# Editing an antibody Fv against a Cytophagales globin domain-containing protein

The target was a globin domain-containing protein from Cytophagales: MTFHQIQLIKGSYQLVAALPAEAVGQLFYDRLFTTAPEVRPLFSRTSVPEQSRKLLATLTYVITRLDQLDSVVADVEALARRHVRYGVQEHHYDAVGQALLWTLEQGLGKAWTPEVQAAWQACYTLLSGAMLDATQRPEHLPSHTPH

Starting Fv (heavy and light residues prefixed H: and L:, each chain numbered sequentially, target residues unprefixed): VH: QVQLPESGPRLVKPSETLSLTCSVSGESISSTYNSWTWIRQHPGKGLEWIGNIFNGVITNYSPSLKTRLTISIDTSKNQFYLRLNSATAADTAVYYCAREGLEISSGFYIDYYTEVWGQGTTVTVSS VL: DIVMTQSPLSLPVTPGEPASISCRSSQSLLNPLRPNQLDWYLQKPGQSPQLLIYLASNRASGVPDRFSGSGSGTYFTLKISRVEAEDVGVYYCMQGNRAPLTFGQGTKVEIK

This is the structural model for those sequences.
């Protein structure tokens, strides 16, 4: 991802973060479950308002560290391994990505430019790719920490 | 109390760059969520949106102008700019700068609307 | 691009009488998070435009209550309950739902 793309994501996310978390999350989960109903069993029994707050908190955590992804590698690996234990597969990440980008488009409105869309697509591709790669490494290997 | 005076050359020769400055007073241009916008009005015609910049980074340009257009901000001078390369007579217009504010309407919706307008500056593109 | 079509384009009025201007969009302006991003502006002779109505129906600060906006989706109306001489000028609707932002052609309101 380019420095400009990181700035576009951070700038656009500030606009989304001004929206009520429950409204954004409700829109996201409604879209996701309508377009990919097979993912519904993968989500917790926690209420949609709580899931929505967790979604936005997780996005904020990742987005503030986009220029320092190495600092979150262990968290990304742990998240990916939990997803495998819950039966999450590659096509589920695609469904989540499509629903997320659609939700961002609704929330950003006129701030949803082709450049912003490309930046968010690149971000999601990078994140979902890193999560998939983490699940393909043997459990016994340490993370990549050079001496 | 926010004021948005436009400034720049009133006469621009064809093929030269049309450059305008909007000086923001009464508010910081680096305020989060604001959109800083350029709008023009051709002689005897209606309003045309040119483009804007959100949060100093997200630029949004009219498709008809995109290849010639740059909108930028200088936070140290509290100013934002319009540059339109390769000017033609068709760019003759009154140019307005404006501020669109972001507010949460009814506690749940973000509103963008053009609340504050500059006085406008006439730019003529002619030999 | 979302095309905004105003009607009428010219509206001669008598002071004290009501006036109505319509604005139609080529696409729905409904958004689950930002409903009806449709604004109305007045440009008085020799002046910059000023905001009258935002989100289809909310009066901007300092706008008299004789101005009202209504509508949803693709069809919107600005009404002036009793026109005053100071209300002359060109009225524009604008959609803020999606770039590029687009204005209607304008409605010139003038005294008969």
């Amino acid at each position: 991802m380019t420095f400009h793309q990181i700035q576009l994501i951070k700038g656009s996310y500030q606009l989304v973060a001004a929206l009520p978390a429950e409204a954004v999350g409700q829109l996201f989960y409604d879209r996701l479950f309508t377009t990919a109903p097979e993912v519904r069993p993968l989500f917790s029994r926690t209420s949609v308002p709580e899931q929505s707050r967790k979604l936005l908190a997780t996005l904020t955590y990742v987005i503030t560290r986009l220029d320092q992804l190495d600092s979150v590698v262990a968290d990304v690996e742990a998240l990916a391994r939990r997803h495998v234990r819950y039966g999450v597969q590659e096509h589920h990440y695609d469904a989540v990505g499509q629903a997320l980008l659609w939700t961002l488009e609704q929330g950003l409105g006129k701030a949803w430019t082709p450049e912003v869309q490309a930046a968010w697509q690149a971000c999601y591709t990078l994140l979902s790719g890193a999560m998939l790669d983490a699940t393909q490494r043997p459990e016994h290997l340490p993370s990549h920490t050079p001496h | 109390q926010v004021q948005l005076p436009e400034s720049g050359p009133r006469l621009v020769k064809p093929s030269e760059t049309l450059s305008l400055t909007c000086s923001v007073s009464g508010e910081s241009i680096s305020s989060t969520y604001n959109s800083w916008t350029w709008i023009r009005q051709h002689p005897g015609k209606g309003l045309e949106w040119i483009g804007n910049i959100f949060n100093g980074v997200i630029t949004n340009y009219s498709p008809s102008l995109k290849t010639r257009l740059t909108i930028s901000i200088d936070t140290s001078k509290n100013q934002f700019y319009l540059r339109l390369n390769s000017a033609t007579a068709a760019d003759t217009a009154v140019y307005y700068c404006a501020r669109e504010g972001l507010e949460i309407s009814s506690g749940f919706y973000i509103d963008y609307y053009t609340e504050v307008w500059g006085q406008g500056t006439t730019v003529t593109v002619s030999s | 691009d979302i095309v905004m079509t105003q009607s009428p384009l010219s509206l001669p009025v008598t002071p004290g009488e009501p006036a109505s201007i319509s604005c139609r969009s080529s696409q729905s302006l409904l958004n689950p998070l930002r409903p009806n991003q449709l604004d109305w502006y007045l440009q008085k002779p020799g002046q910059s435009p000023q905001l009258l109505i935002y989100l289809a129906s909310n009066r901007a600060s300092g706008v008299p209550d004789r101005f009202s906006g209504s509508g949803s989706g693709t069809y919107f109306t600005l009404k002036i309950s009793r026109v005053e001489a100071e209300d002359v000028g060109v009225y524009y609707c604008m959609q803020g739902n999606r770039a590029p932002l687009t204005f209607g052609q304008g409605t010139k309101v003038e005294i008969k």

All structures and binding outcomes here were predicted computationally, and none was measured in an experiment.

## Variant 1: H:N55D, H:V57A, H:G107S

In the starting design, the first baseline, H:Asn55 hydrogen-bonded to Gln14 and the Gly11 backbone, H:Val57 rested against Gln7, and H:Gly107 grazed Pro20. Predicted affinity decreased sharply, and no reliable binding pose remained. Aspartate lacks the donor needed to bond to a backbone carbonyl, a plausible cause, although the edits were not separated.

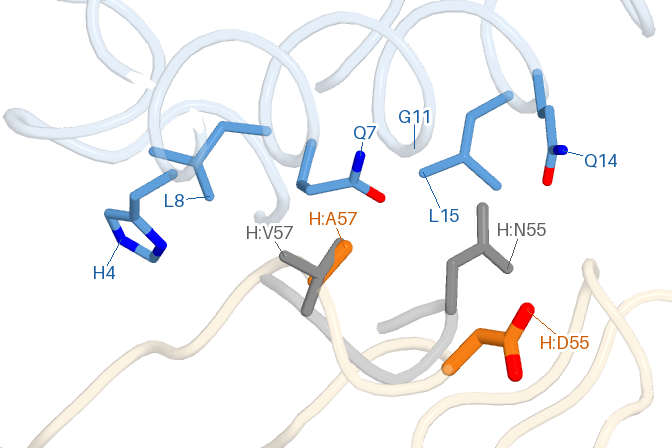
H:V57A and H:N55D near Gln7, Gly11 and Gln14, with old side chains gray, new ones orange and target residues blue. Dashes in these pictures mark polar contacts in a single prediction; a bond that most other predictions lack is treated as absent in the text.

## Variant 2: H:F54Y, H:I58R, H:N60H

In CDR-H2, H:Phe54 lay against Lys110 and Ala111, and H:Ile58 against Leu8, Ser12 and Val116. H:Asn60 touched Thr113 and bonded to the Lys110 backbone. The set was predicted to be strongly deleterious, leaving the Fv's placement uncertain. Putting arginine's charge into a largely nonpolar patch may have contributed.

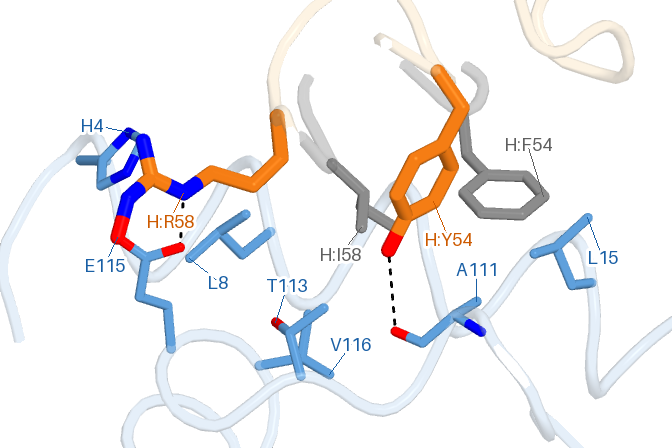
H:I58R and H:F54Y with Leu8, Ala111 and Val116.

## Variant 3: H:F54Y, H:V57P, L:L101F

H:Phe54 contacted Lys110 and Ala111, H:Val57 met Gln7, and L:Leu101 in CDR-L3 leaned on Lys110. This variant was predicted to bind more weakly. The replacements kept those partners, and proline added Leu8. Contacts were rearranged elsewhere: H:Ile110 gained a backbone bond to Gly107, for example, while L:Asn31 lost its bond to Gln106. No single culprit stood out.

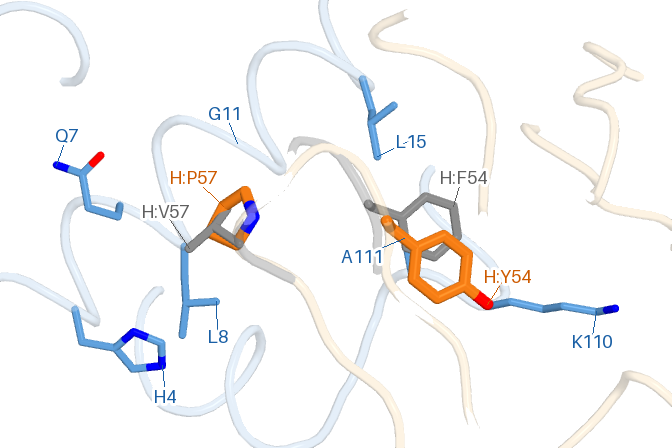
H:V57P and H:F54Y with Gln7, Leu8, Lys110 and Ala111.

## Variant 4: H:G107N, H:Y112G, L:N31R

In CDR-H3, H:Gly107 brushed Pro20 and H:Tyr112 lay against Lys110, while L:Asn31 in CDR-L1 bonded to the Gln106 backbone. The modelled interface deteriorated. H:Gly112 bonded to Lys110 through its backbone, but the other replacements made no lasting contact, and L:Leu33 left Ala23 and Gln106. Losing the ring beside Lys110 may have been part of the cost.

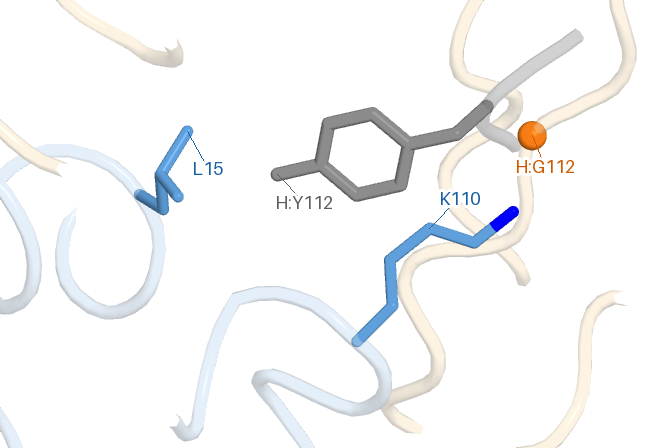
H:Y112G with Leu15 and Lys110.

## Variant 5: H:Y33L, H:I110L, L:R98K

H:Tyr33 in CDR-H1 covered Gln14, Leu15 and Ala18, H:Ile110 touched Ala18 and Leu19, and L:Arg98 formed a salt bridge with Glu105. The edits were predicted to be roughly neutral and were not kept. H:Leu33 only skimmed the tyrosine's partners, H:Leu110 retained Leu19, and L:Lys98 merely grazed Lys110. The Glu105 salt bridge therefore looked dispensable.

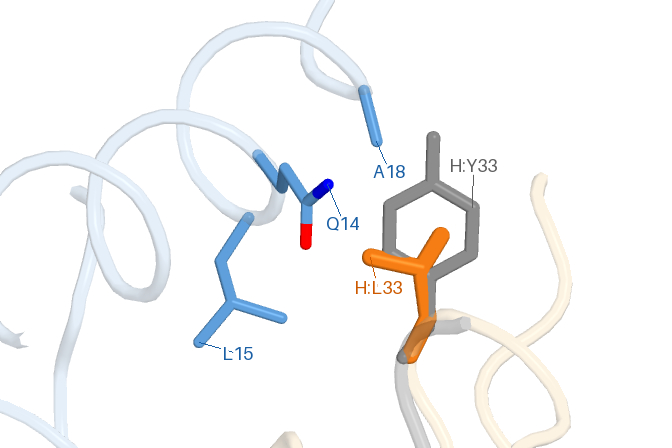
H:Y33L with Gln14, Leu15 and Ala18.

## Variant 6: H:S106G, H:G107L, H:Y109R

Of these CDR-H3 residues, H:Ser106 and H:Tyr109 had no consistent target contact, and H:Gly107 just reached Pro20. The combination was expected to hurt badly, and it gave no dependable pose. With so little direct contact to lose, a change in loop shape or charge was a possible explanation.

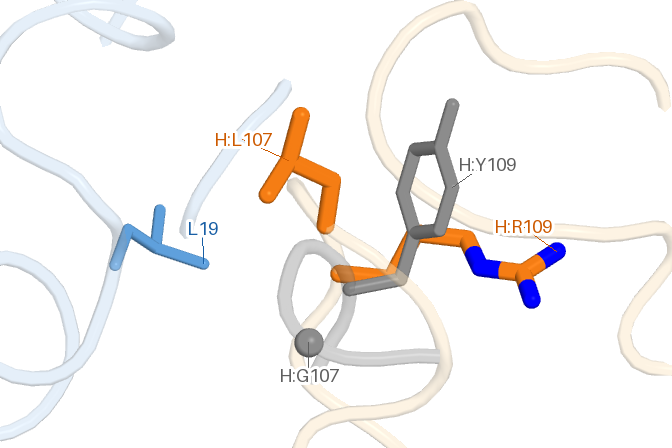
H:Y109R and H:G107L with Leu19.

## Variant 7: L:R34S

L:Arg34 in CDR-L1 hydrogen-bonded to the backbone of Gly107, at the end of a target helix. This edit alone caused a large decrease in predicted affinity, and the Fv no longer had a well-defined position. A helix's C-terminal end exposes carbonyls that suit a long, positive donor, and serine was probably too short to reach them.

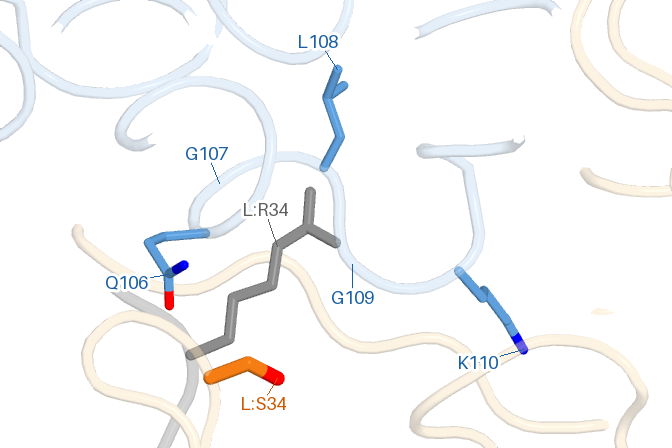
L:R34S with Gln106, Gly107 and Leu108.

## Variant 8: H:E100N, H:I110E, L:R34Y

H:Glu100 made a salt bridge with Lys110, H:Ile110 sat against Ala18 and Leu19, and L:Arg34 bonded to Gly107. The variant was predicted to bind far more weakly, with no trustworthy pose. Breaking the charge pair, putting an acid beside nonpolar residues and removing the arginine could each have contributed.

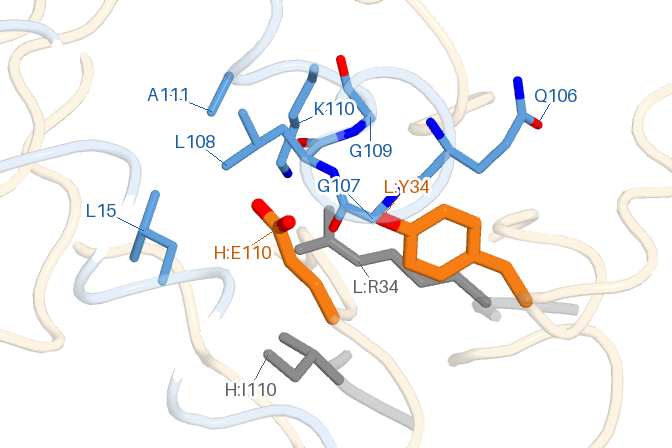
L:R34Y and H:I110E, laid onto the earlier design's pose, with Leu15, Gly107 and Lys110.

## Variant 9: H:Y109L

H:Tyr109 in CDR-H3 had no persistent partner on the target. Predicted affinity increased with leucine, and this became the baseline. H:Leu109 had no such partner either, but L:Leu33 gained contact with Val24. The benefit seemed indirect, perhaps because a smaller side chain let neighboring loops settle differently.

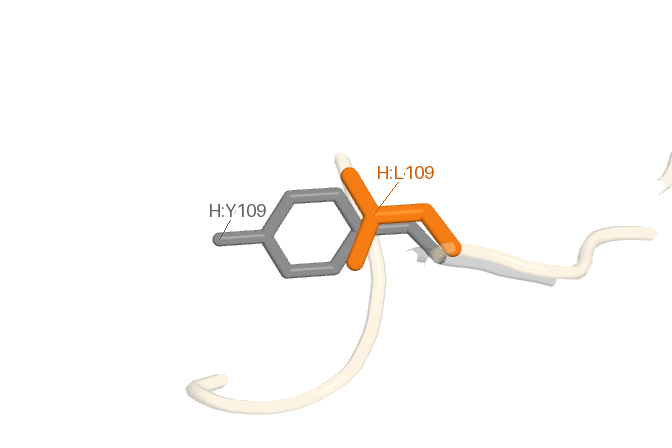
H:Y109L, with no target residue close enough to draw.

## Variant 10: H:V57R

H:Val57 in CDR-H2 rested on Gln7 in the target's first helix. Arginine was predicted to be highly deleterious, and no convincing complex emerged. The site may require a compact or uncharged residue. Proline had preserved a pose in variant 3, while alanine's effect in variant 1 was obscured by other edits.

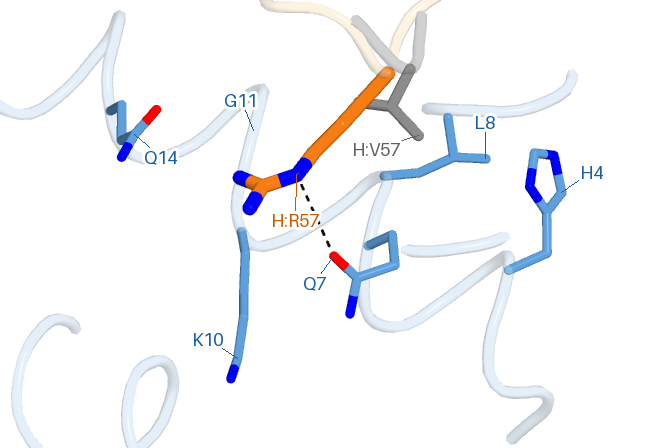
H:V57R with His4, Gln7 and Lys10.

## Variant 11: L:R34Y

This edit, now made alone, replaced the arginine that bonded to the Gly107 backbone. Predicted affinity decreased. Tyrosine lay against Gly107 without forming the hydrogen bond. Together with the serine result, this suggested that bulk could preserve the pose, while arginine's bond or charge added something more.

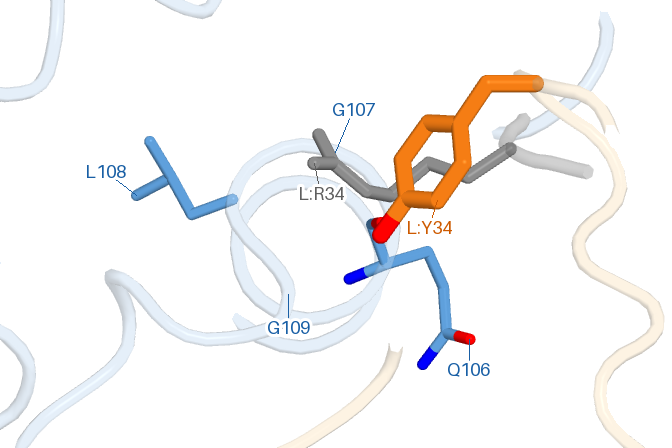
L:R34Y with Gln106, Gly107 and Gly109.

## Variant 12: H:V57A, H:N60D, H:Y112F

H:Val57 touched Gln7, H:Asn60 met Thr113 and bonded to the Lys110 backbone, and H:Tyr112 flanked Lys110. The modelled interface deteriorated severely, leaving no clear pose. Aspartate facing a backbone carbonyl could have been unfavorable, but so could the lost tyrosine hydroxyl or H:V57A, which variant 1 also carried.

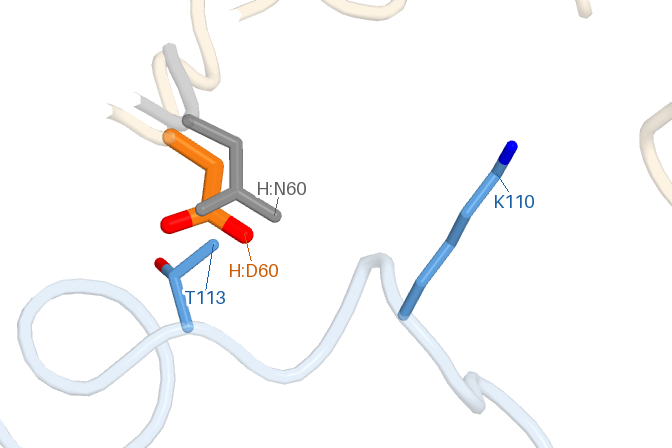
H:N60D with Lys110 and Thr113.

## Variant 13: H:F108G, L:N31K, L:L101Y

H:Phe108 sat on Pro20, L:Asn31 touched Gln106 and bonded to its backbone, and L:Leu101 contacted Lys110. Together the edits were expected to help, and all three entered the baseline.

H:Gly108 lightly touched Leu19, Ala23, Leu27 and Gly107, L:Lys31 had no stable contact, and L:Tyr101 stayed against Lys110. H:Ile104 reached Leu19, H:Leu109 reached Gln106 and H:Asn55 reached Leu15, although H:Asn60 lost its hydrogen bond and L:Pro32 left Leu27 and Gln106. Removing the phenyl ring may have let CDR-H3 sit closer, but that edit was never tested alone.

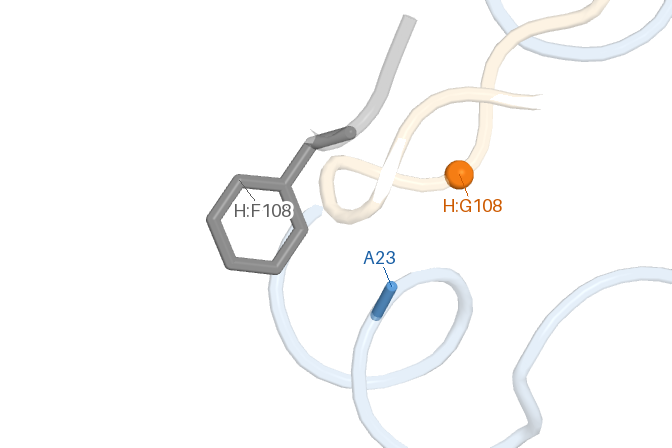
H:F108G with Ala23, the old binder laid onto the new pose.

## Variant 14: H:S105H, H:Y112S, L:Y101E

H:Ser105 had no regular contact, H:Tyr112 bonded to the Leu108 backbone and covered Gly109 and Lys110, and L:Tyr101 also bordered Lys110. Predicted affinity decreased steeply. The pose shifted, and the contacts that H:Asn55, H:Ile104 and H:Leu109 had just gained disappeared. H:Ser112 hydrogen-bonded to Lys110 and L:Glu101 formed a salt bridge with it, yet these polar links apparently could not replace two rings around the lysine.

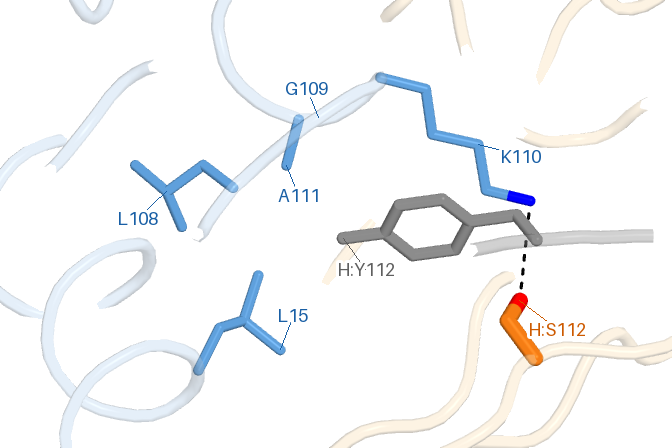
H:Y112S with Leu108, Gly109 and Lys110.

## Variant 15: H:S35A, H:G101R, H:L102G

H:Ser35 in CDR-H1 and H:Gly101 and H:Leu102 in CDR-H3 all lacked sustained target contact. The variant was predicted to bind more tightly and became the baseline. The new residues likewise stayed off the target. H:Thr32 gained Leu15, while H:Tyr112 lost Leu108 and Gly109. These contacts did not explain the gain.

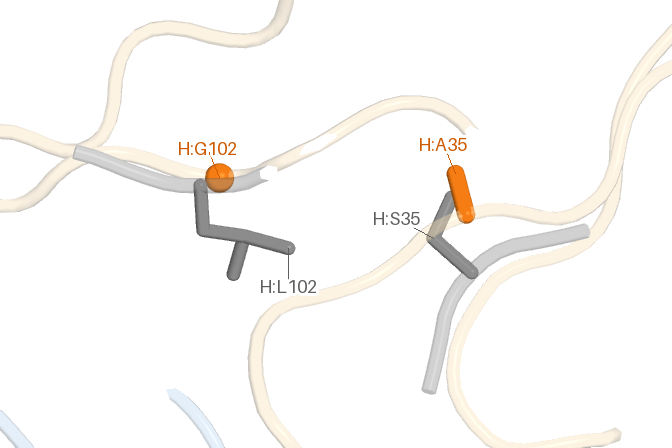
H:L102G and H:S35A, with no target residue near enough to show.

## Variant 16: H:T32I, H:G108V, L:N36D

H:Thr32 touched Leu15, H:Gly108 skimmed Leu19, Pro20, Ala23, Leu27 and Gly107, and L:Asn36 had no lasting contact. The modelled interface improved, and all three edits were carried forward.

H:Val108 nestled against Ala23, Val24 and Leu27, H:Ile32 kept Leu15, and L:Asp36 remained without a partner. H:Tyr33 gained contact with Leu15 and a bond to its backbone, while H:Asn55 lost Leu15 and H:Ile110 lost Leu19. Better coverage of nonpolar helix surfaces was a likely reason, though the credit belonged to the set.

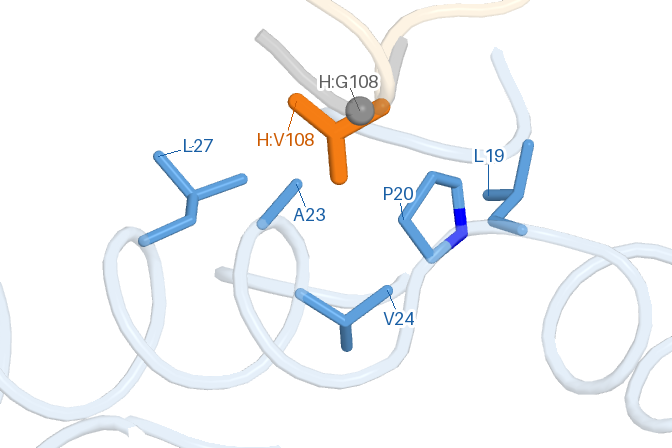
H:G108V with Ala23, Val24 and Leu27.

## Variant 17: H:F54W

H:Phe54 lay against Lys110 and Ala111 in a target loop. Tryptophan was expected to hurt and was not kept. It retained both contacts, but the backbone of H:Tyr112 lost its hydrogen bond to Lys110. The larger ring may have disturbed the arrangement around that lysine.

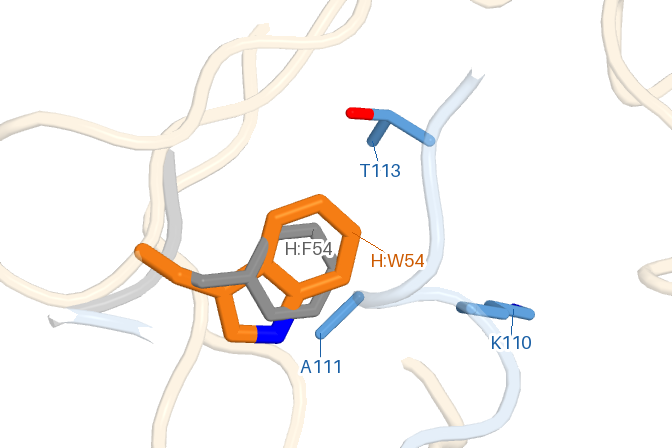
H:F54W with Lys110, Ala111 and Thr113.

## The final design and what the target wants

Variant 16 was the best design, predicted to bind far more tightly than the start. It carried H:T32I, H:S35A, H:G101R, H:L102G, H:F108V, H:Y109L, L:N31K, L:N36D and L:L101Y.

Final sequence: VH: QVQLPESGPRLVKPSETLSLTCSVSGESISSIYNAWTWIRQHPGKGLEWIGNIFNGVITNYSPSLKTRLTISIDTSKNQFYLRLNSATAADTAVYYCARERGEISSGVLIDYYTEVWGQGTTVTVSS VL: DIVMTQSPLSLPVTPGEPASISCRSSQSLLKPLRPDQLDWYLQKPGQSPQLLIYLASNRASGVPDRFSGSGSGTYFTLKISRVEAEDVGVYYCMQGNRAPYTFGQGTKVEIK

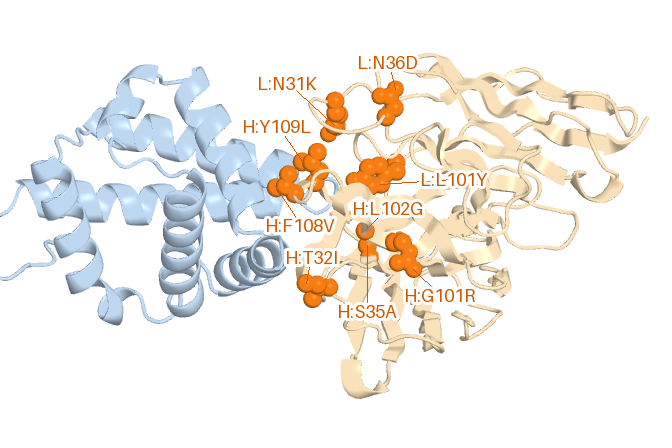
The whole final complex, with the target pale blue, the binder pale orange and side chains that differ from the start as orange spheres.

The predictions favored surrounding Lys110 with one acid, H:Glu100, and the rings of H:Phe54, H:Tyr112 and L:Tyr101. At the adjacent helix end they favored hydrogen bonds to the target backbone, finally made by L:Arg34 to Gln106 and by the H:Ile110 backbone to Gly107.

On the nonpolar surfaces, they favored H:Ile32 and H:Tyr33 at Leu15, H:Ile104 at Leu19, H:Ile58 at Val116, and a compact H:Val108 at Ala23, Val24 and Leu27. Along the first helix, the best design retained the H:Asn55 amide at Gly11 and Gln14, and H:Val57 at Gln7.

Single edits argued against arginine at H:57, tryptophan at H:54 and serine or tyrosine at L:34, and for leucine over tyrosine at H:109. Less certainly, because those edits came in groups, the predictions disfavored new charges in CDR-H2 and trading the rings around Lys110 for smaller polar side chains.